# Designing a minibinder against an Exophiala transcription elongation factor

The target is the transcription elongation factor 1 homolog from the fungus Exophiala. The site considered here combines a helical stretch with neighboring loops.

Target sequence: MAPRKATTAGICKPRKKARLPKIFSCLVCDRNDVVRVEMRRKKKTVMKDGKRTKKTVREGVGKLQCSSCHVKFDYPIGHLSAEVDVYSAWVDSLEAQKEAKKAAVATSTTTGN

The starting binder has 90 residues: GITTEIVNIRFESEKDARRAFARLLRSREIRSLLQGDPRSRRPKRVLYANRNAPEYAFYARVRGNKLRVIMNTKRGRRFISVEELLRIVQ

Structure prediction before any mutation:
Amino acid sequence: MAPRKATTAGICKPRKKARLPKIFSCLVCDRNDVVRVEMRRKKKTVMKDGKRTKKTVREGVGKLQCSSCHVKFDYPIGHLSAEVDVYSAWVDSLEAQKEAKKAAVATSTTTGN
Amino acid sequence: GITTEIVNIRFESEKDARRAFARLLRSREIRSLLQGDPRSRRPKRVLYANRNAPEYAFYARVRGNKLRVIMNTKRGRRFISVEELLRIVQ
């Protein structure tokens, strides 16, 4: 009997669309897996070929919230925006806030050349 | 567990930051990870995520003279560590 490899089983895994991280660590309370980002995209009714249809448009708002300390952050999103872009904007916001109040403050960052 | 690491790296110039970004994307560690995810790639931003393997999530953005990397990490070295990242972009 010829050697049978499980080649089809190993190759046939379903192709899934790349999914971006939606759950993050909180930079305020330092807990893991407590920050979620919801991508709320707008819908509008358009007429197409004489019929009403609903179409999700590219614009919307990303809503970030920590389930532990309940910090919230909203950020406008476009069609290429992902949850991590909202999280990155939140990091920018926190860094700007700390720079305005104090001298340089260490965060979850590494500085290199 | 899985934690999210944020690494901000400031360079002397925008040119240096863009070179570091290109070096990062060409590296053995990251190139292998990004195979099969062309829709998340832009000239100054890359994103990889797979909900079946969330520990491999990886985001990099270059803007001005700064490179920002947001990645999940896990104990062990199967992920790109911050140490490895800094060696790659030197």
């Amino acid at each position: 009997m010829a050697p049978r490899k499980a080649t089809t089983a190993g190759i046939c895994k379903p192709r899934k669309k790349a999914r971006l991280p939606k759950i993050f660590s909180c930079l305020v309370c330092d807990r893991n897996d407590v920050v979620r980002v919801e991508m709320r995209r707008k819908k509008k009714t358009v007429m197409k070929d004489g019929k009403r249809t609903k179409k999700t448009v590219r614009e919307g708002v990303g809503k970030l919230q920590c389930s532990s300390c309940h910090v919230k952050f909203d950020y406008p999103i476009g069609h290429l925006s992902a949850e991590v872009d909202v999280y990155s904007a939140w990091v920018d916001s926190l860094e700007a806030q700390k720079e305005a109040k104090k001298a340089a403050v260490a965060t979850s960052t590494t500085t290199g050349n | 567990g899985i934690t999210t690491e944020i690494v901000n790296i400031r360079f002397e110039s925008e040119k240096d930051a863009r070179r570091a970004f290109a070096r990062l994307l060409r590296s053995r560690e990251i190139r292998s990870l990004l195979q099969g995810d062309p829709r998340s790639r832009r000239p100054k931003r890359v994103l990889y995520a797979n909900r079946n393997a969330p520990e491999y999530a990886f985001y990099a953005r270059v803007r001005g003279n700064k490179l920002r990397v947001i990645m999940n990490t896990k104990r062990g070295r199967r992920f790109i560590s911050v140490e490895e990242l800094l060696r790659i972009v030197q």

All complexes here are models, and every binding outcome is predicted from them rather than measured. Each step is compared with the incumbent, the best design so far, and its substitutions carry forward only if it takes over that role.

## Binder strands, loops and second helix

Step 1 changes alanine 49 to arginine in strand 3 and lysine 66 to glutamine in strand 5. The starting binder has no reliable placement on the target, so neither residue has known partners. Predicted binding is unchanged, and the placement stays uncertain.

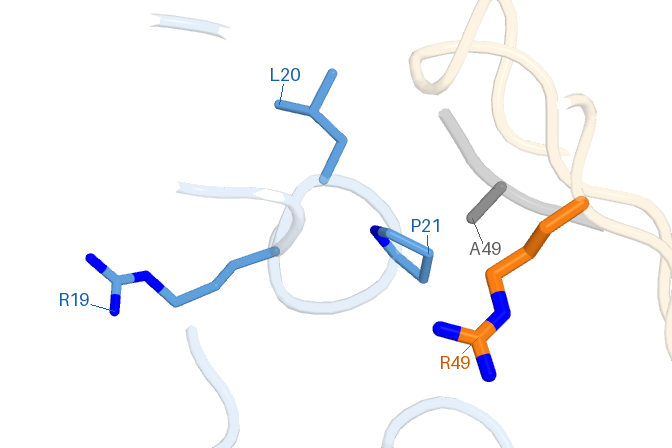
Alanine 49 to arginine near target Arg19, Leu20 and Pro21, with the old side chain gray, the new one orange and target residues blue. These views use one predicted model apiece and draw its polar contacts as dashes; some don't hold up in repeat predictions, and the text doesn't count them.

Step 2 takes asparagine 65 to aspartate, in a loop whose contacts are likewise unknown. The prediction comes out about level. The added negative charge does not settle the binder anywhere.

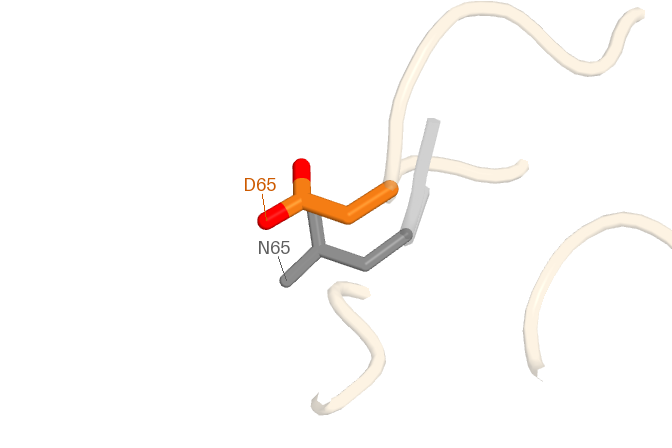
Asparagine 65 to aspartate, with no target residue near enough to draw.

Step 3 substitutes leucine 34 to phenylalanine in helix 2, again with no defined contacts beforehand. This is predicted to stabilize the complex greatly, and it becomes the incumbent. The binder now has a defined placement, yet Phe34 makes no lasting contact with the target. The effect is presumably indirect, perhaps through the larger ring improving the binder's own packing.

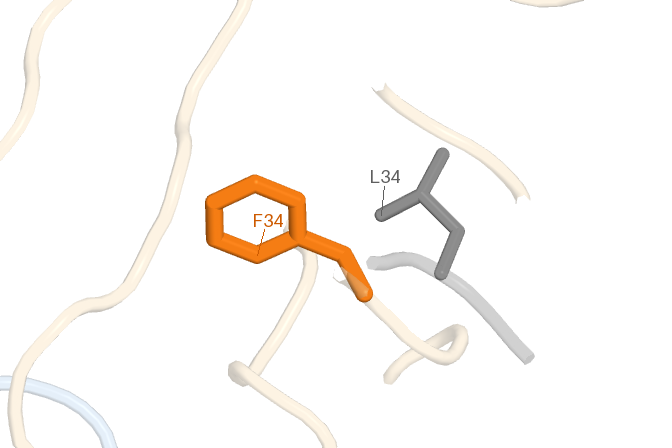
Leucine 34 to phenylalanine, with no target residue close by.

Step 4 changes asparagine 50 to arginine, at a loop position with no regular target partner. The variant is expected to be a weaker binder. Arg50 finds no partner either, and although binder Tyr59 gains a hydrogen bond to target Asp85, the contacts do not explain the loss.

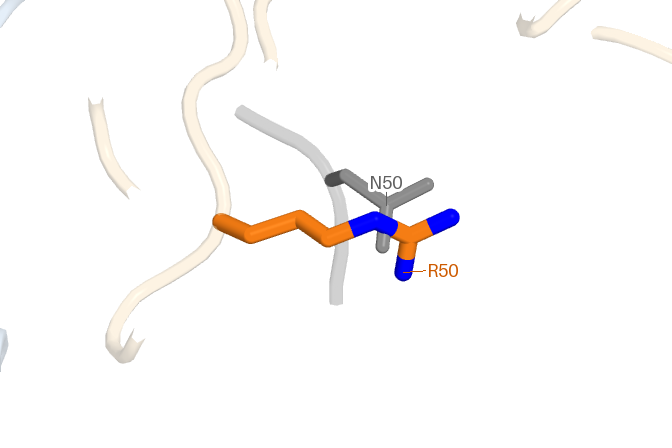
Asparagine 50 to arginine, with no target residue in drawing range.

## The sheet and loop facing the target

Step 5 is isoleucine 70 to lysine in strand 5, where the isoleucine rests against target Val84, Tyr87 and Ser88. The modelled interaction gets much weaker, and the binder no longer has a dependable position. Burying a charge against this largely nonpolar patch is probably costly.

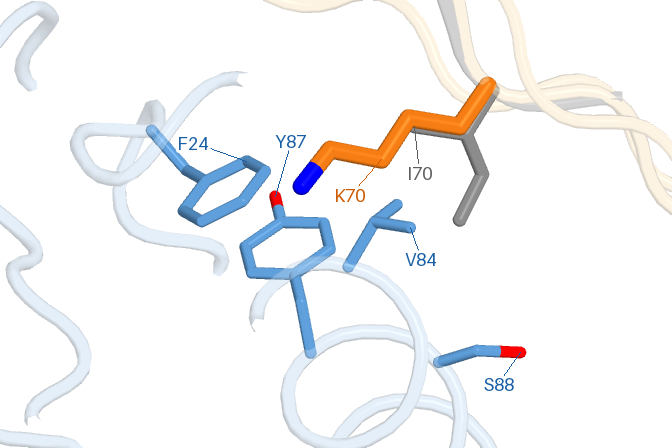
Isoleucine 70 to lysine, overlaid on the earlier pose, with target Phe24, Val84, Tyr87 and Ser88.

Step 6 changes arginine 51 to serine, a loop residue that only grazes target Lys16. It comes out far behind in the prediction. The binder shifts, Ser51 brushes target Ala18 and Arg19, and binder Arg45 comes against target Asp85. Such light contacts at position 51 do not account for so large a drop.

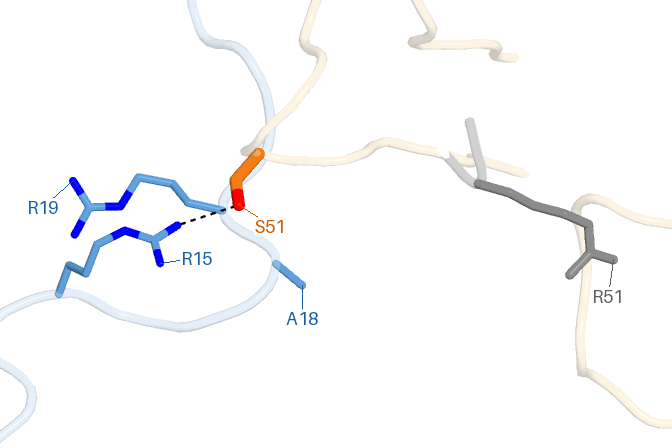
Arginine 51 to serine, with the old binder overlaid on the new pose, near target Arg15, Ala18 and Arg19.

Step 7 takes tyrosine 59 to phenylalanine in strand 4. The tyrosine lies against target Val84 and Ser88 and hydrogen-bonds to that serine. Predicted binding is reduced. Phe59 keeps the packing but lacks the hydroxyl needed for the bond, and binder Arg45 loses its hydrogen bond to the backbone of target Leu80. The hydroxyl likely helps hold the sheet in place on the helix.

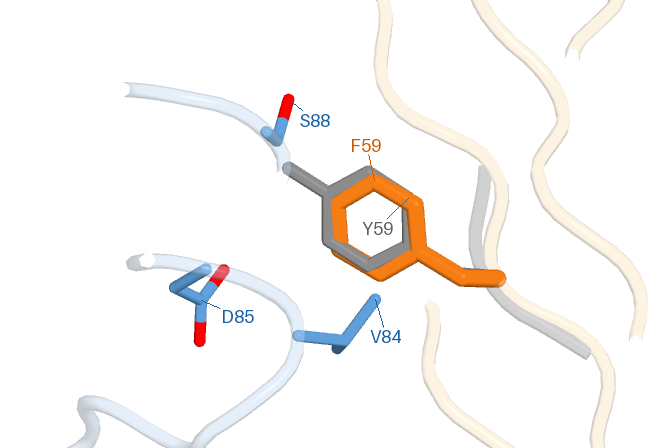
Tyrosine 59 to phenylalanine beside target Val84, Asp85 and Ser88.

Step 8 is isoleucine 6 to methionine in strand 1, where the old side chain meets target Leu27 and Tyr87. Predicted binding is essentially the same, so the incumbent stays. Met6 reaches target Val91 instead, the binder moves, and its Thr4 loses its packing and hydrogen bonds with target Ser25. The new nonpolar contact may offset those losses.

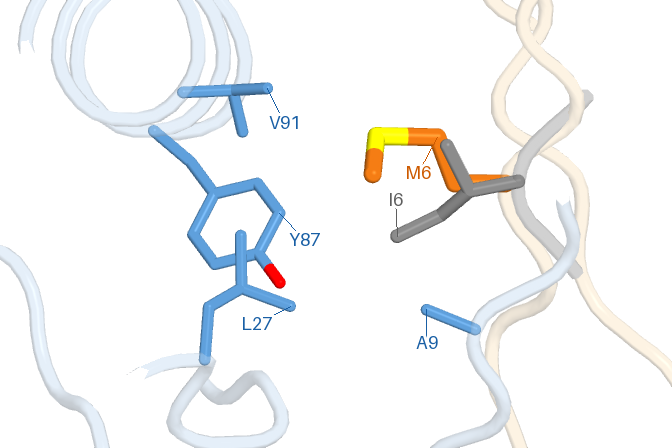
Isoleucine 6 to methionine, with the old binder overlaid on the new pose, near target Leu27, Tyr87 and Val91.

Step 9 changes tyrosine 48 to valine, a strand 3 residue with no consistent target contact. This is predicted to destabilize the complex. Val48 also stays clear of the target, but the binder shifts and its Arg45 settles against target Asp85. The contacts give no clear cause, though the ring may support the binder's fold.

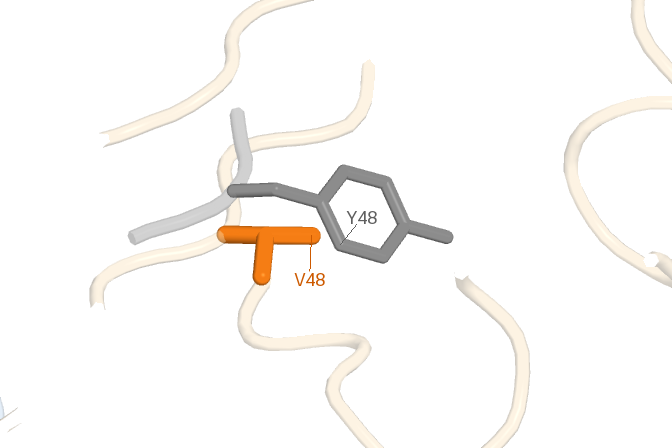
Tyrosine 48 to valine, with no target residue nearby.

Step 10 takes arginine 61 to histidine in strand 4, where the arginine forms a salt bridge with target Asp92. The modelled interaction gets weaker. Shorter and mostly uncharged, His61 holds no target partner, and the lost bridge is the likely cost. Binder Tyr59 also switches its hydrogen bond from target Ser88 to Asp85, and binder Arg45 lets go of the target's Leu80 backbone.

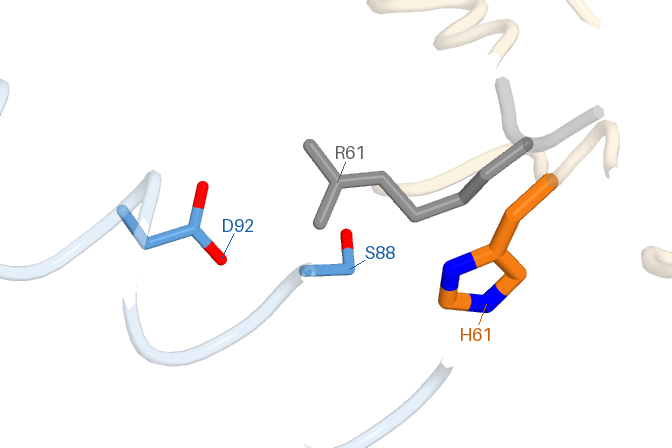
Arginine 61 to histidine beside target Ser88 and Asp92.

## Contacts along the target's loop and helix

Step 11 pairs arginine 39 to leucine in strand 2 with asparagine 72 to aspartate in strand 5. Arg39 skims target Leu20 and Leu80, while Asn72 sits against target Pro21 and hydrogen-bonds to the backbone of target Ile23. The pair comes out even with the incumbent in the prediction and is not kept. Leu39 nestles against target Ala18 and Leu20, whereas Asp72 loses the hydrogen bond and only brushes Pro21. A gain and a loss may cancel.

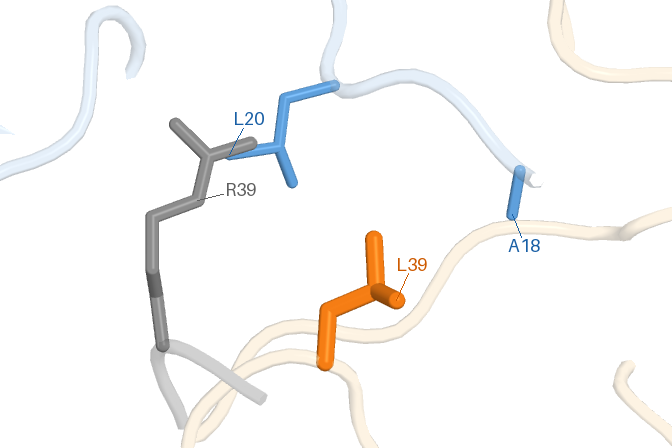
Arginine 39 to leucine, with the old binder overlaid on the new pose, near target Ala18 and Leu20.

Step 12 changes isoleucine 70 to serine, at the position covering target Val84, Tyr87 and Ser88. The result is expected to be a far weaker binder, with no reliable placement. Since a small neutral residue fares badly just as lysine does, charge cannot be the whole story. This position seems to need nonpolar bulk.

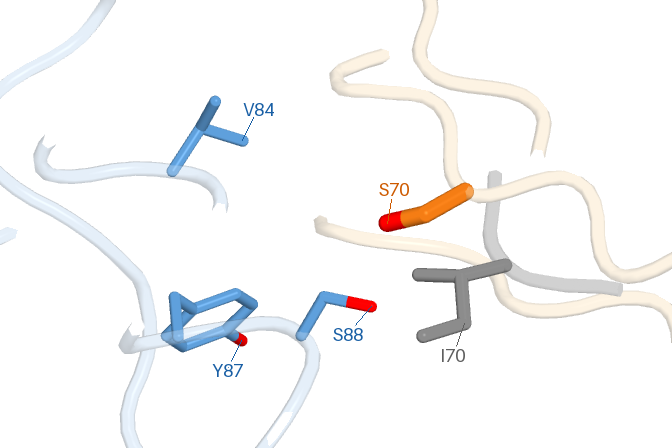
Isoleucine 70 to serine beside target Val84, Tyr87 and Ser88.

Step 13 combines glutamine 35 to phenylalanine in a loop with leucine 47 to phenylalanine in strand 3. Gln35 lightly touches target Lys16, and Leu47 contacts target Leu20 and Val84. The variant comes out behind in the prediction. Phe35 has no stable partner, while Phe47 keeps the leucine's contacts and adds target Ala82. The ring may crowd that spot, but either substitution could be responsible.

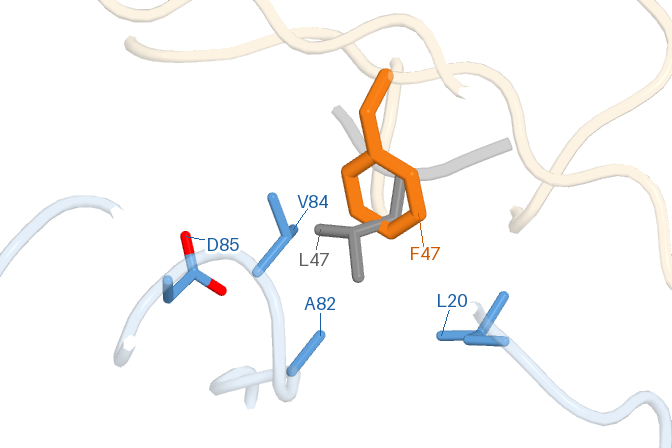
Leucine 47 to phenylalanine among target Leu20, Ala82, Val84 and Asp85.

Step 14 makes tyrosine 59 to histidine together with arginine 68 to methionine in strand 5. Tyr59 engages target Val84 and Ser88. Arg68 hydrogen-bonds to the side chain and backbone of target Ser88, lies along Val91, and forms salt bridges with Asp92 and Glu95. Predicted binding is sharply reduced. His59 keeps only Val84, and Met68 keeps only its packing against Ser88 and Val91. Losing the polar network probably explains the drop, though the shares of the two substitutions cannot be separated.

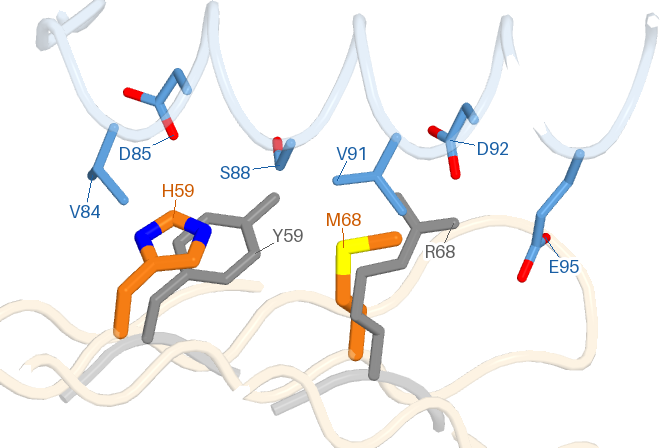
Tyrosine 59 to histidine and arginine 68 to methionine, facing target Val84, Ser88, Val91, Asp92 and Glu95.

Step 15 joins arginine 39 to threonine with alanine 49 to glutamine. Arg39 grazes target Leu20 and Leu80, and Ala49 rests on target Ala18. Together they are predicted to destabilize the complex. Thr39 loses contact, while Gln49 lies against target Arg19 and Leu20 and hydrogen-bonds to their backbone. The binder shifts, however, and its Arg45 and Tyr59 lose their hydrogen bonds to target Leu80 and Ser88. The new bonds may come at the expense of the overall fit.

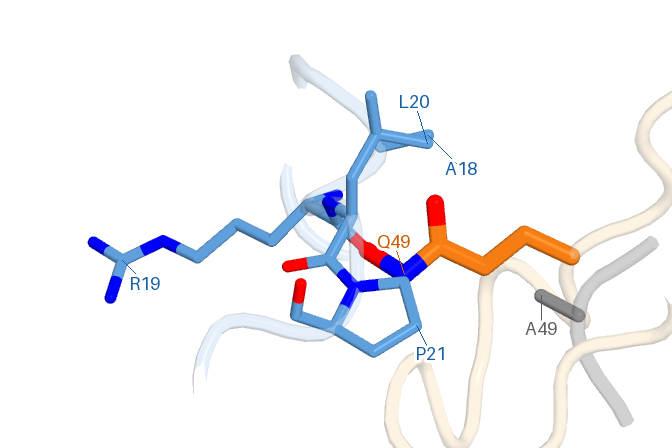
Alanine 49 to glutamine beside target Ala18, Arg19, Leu20 and Pro21.

Step 16 is leucine 47 to isoleucine, at the position touching target Leu20 and Val84. The modelled interaction gets stronger, making this the incumbent. Ile47 contacts only Val84 here, so added contact is not the reason. Side chains branched near the backbone suit strands, and isoleucine may steady the sheet.

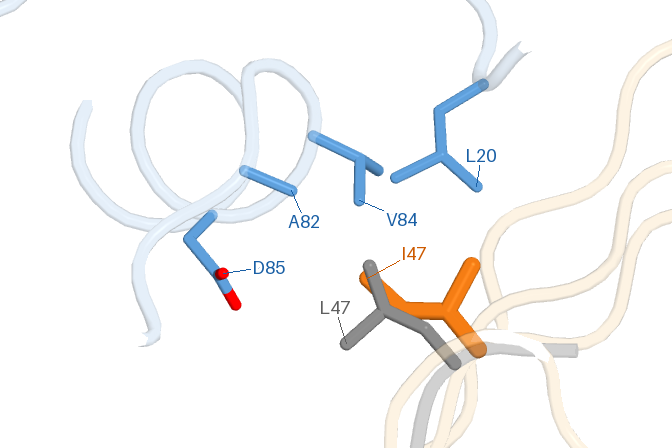
Leucine 47 to isoleucine among target Leu20, Ala82, Val84 and Asp85.

## The outer parts of the interface

Step 17 changes threonine 3 to arginine in strand 1, where the threonine hydrogen-bonds to target Asn32. Predicted binding is unchanged, and the substitution is dropped. Arg3 only skims target Ser25 and Asn32, suggesting that this peripheral bond contributes little.

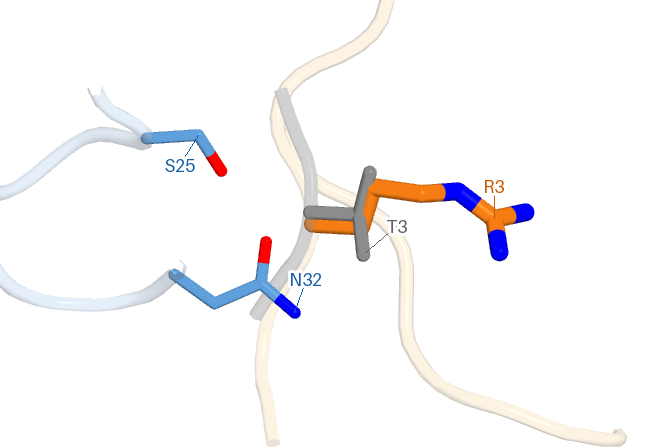
Threonine 3 to arginine, with the old binder overlaid on the new pose, near target Ser25 and Asn32.

Step 18 combines alanine 49 to valine with asparagine 72 to leucine. In the incumbent, Ala49 makes only glancing contact with target Ala18, Arg19 and Leu20, as does Asn72 with target Pro21, Ile23 and Phe24. The pair comes out ahead in the prediction and is kept. Val49 now sits firmly against Ala18 and Leu20, and Leu72 against Pro21 and Phe24. Elsewhere, binder Lys66 gains a salt bridge to target Glu95 and binder Thr4 a hydrogen bond to target Ser25, while Thr4 leaves target Phe24 and binder Ile70 leaves target Val84. Fuller coverage of the nonpolar loop probably helps, but neither substitution can be credited alone.

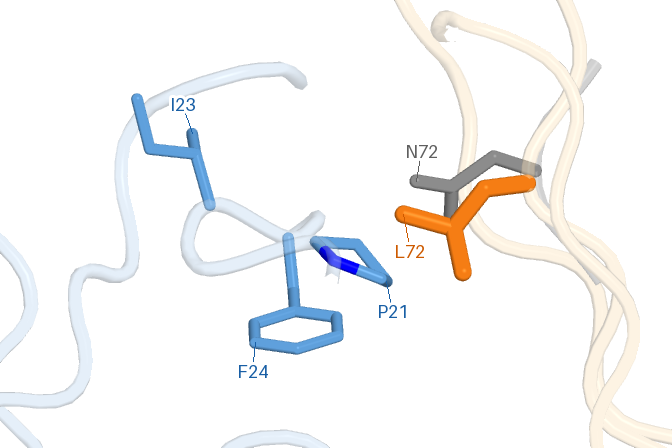
Asparagine 72 to leucine beside target Pro21, Ile23 and Phe24.

## The resulting complex

The best design overall comes from step 18 and carries Phe34, Ile47, Val49 and Leu72. It has a confidently modelled interface and is expected to be a much stronger binder than the start.

Final sequence: GITTEIVNIRFESEKDARRAFARLLRSREIRSLFQGDPRSRRPKRVIYVNRNAPEYAFYARVRGNKLRVIMLTKRGRRFISVEELLRIVQ

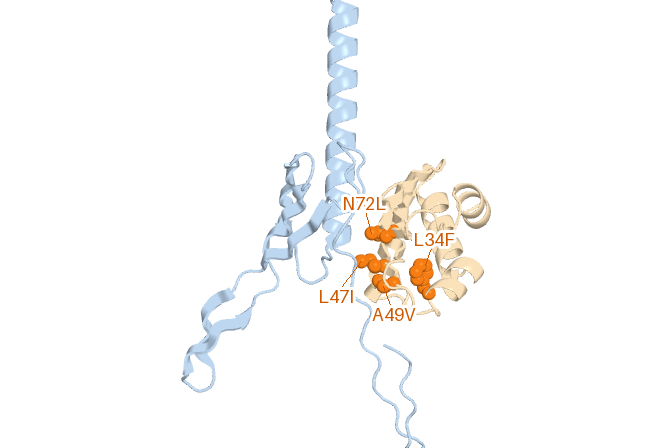
The final complex, with the target pale blue, the binder pale orange and side chains that differ from the start as orange spheres.

## What the target wants from a binder

Against the target's helix, the predictions favor a nonpolar center with polar partners around it. Binder position 70 needs a bulky hydrophobic residue such as isoleucine, and position 59 prefers tyrosine, whose hydroxyl reaches target Ser88. Long, positive side chains suit the helix's acidic residues: binder Arg61 and Arg68 pair with target Asp92, and Arg68 also with Glu95. Binder Arg42, Arg45, Arg63 and Lys66 add salt bridges in the final model, though their individual worth is not established.

Along the target's loop from Ala18 to Phe24, the predictions favor aliphatic side chains: isoleucine at binder position 47, and valine at 49 together with leucine at 72. Binder strand 1 extends the interface, with Thr4 bonding to target Ser25 and Ile6 against target Leu27 and Tyr87.

The models argue against polar or charged residues at binder position 70, and against removing the Tyr59 hydroxyl or the arginines facing Asp92. They also favor keeping binder Phe34, Tyr48, Asn50 and Arg51, which affect predicted binding despite little or no direct contact when tested.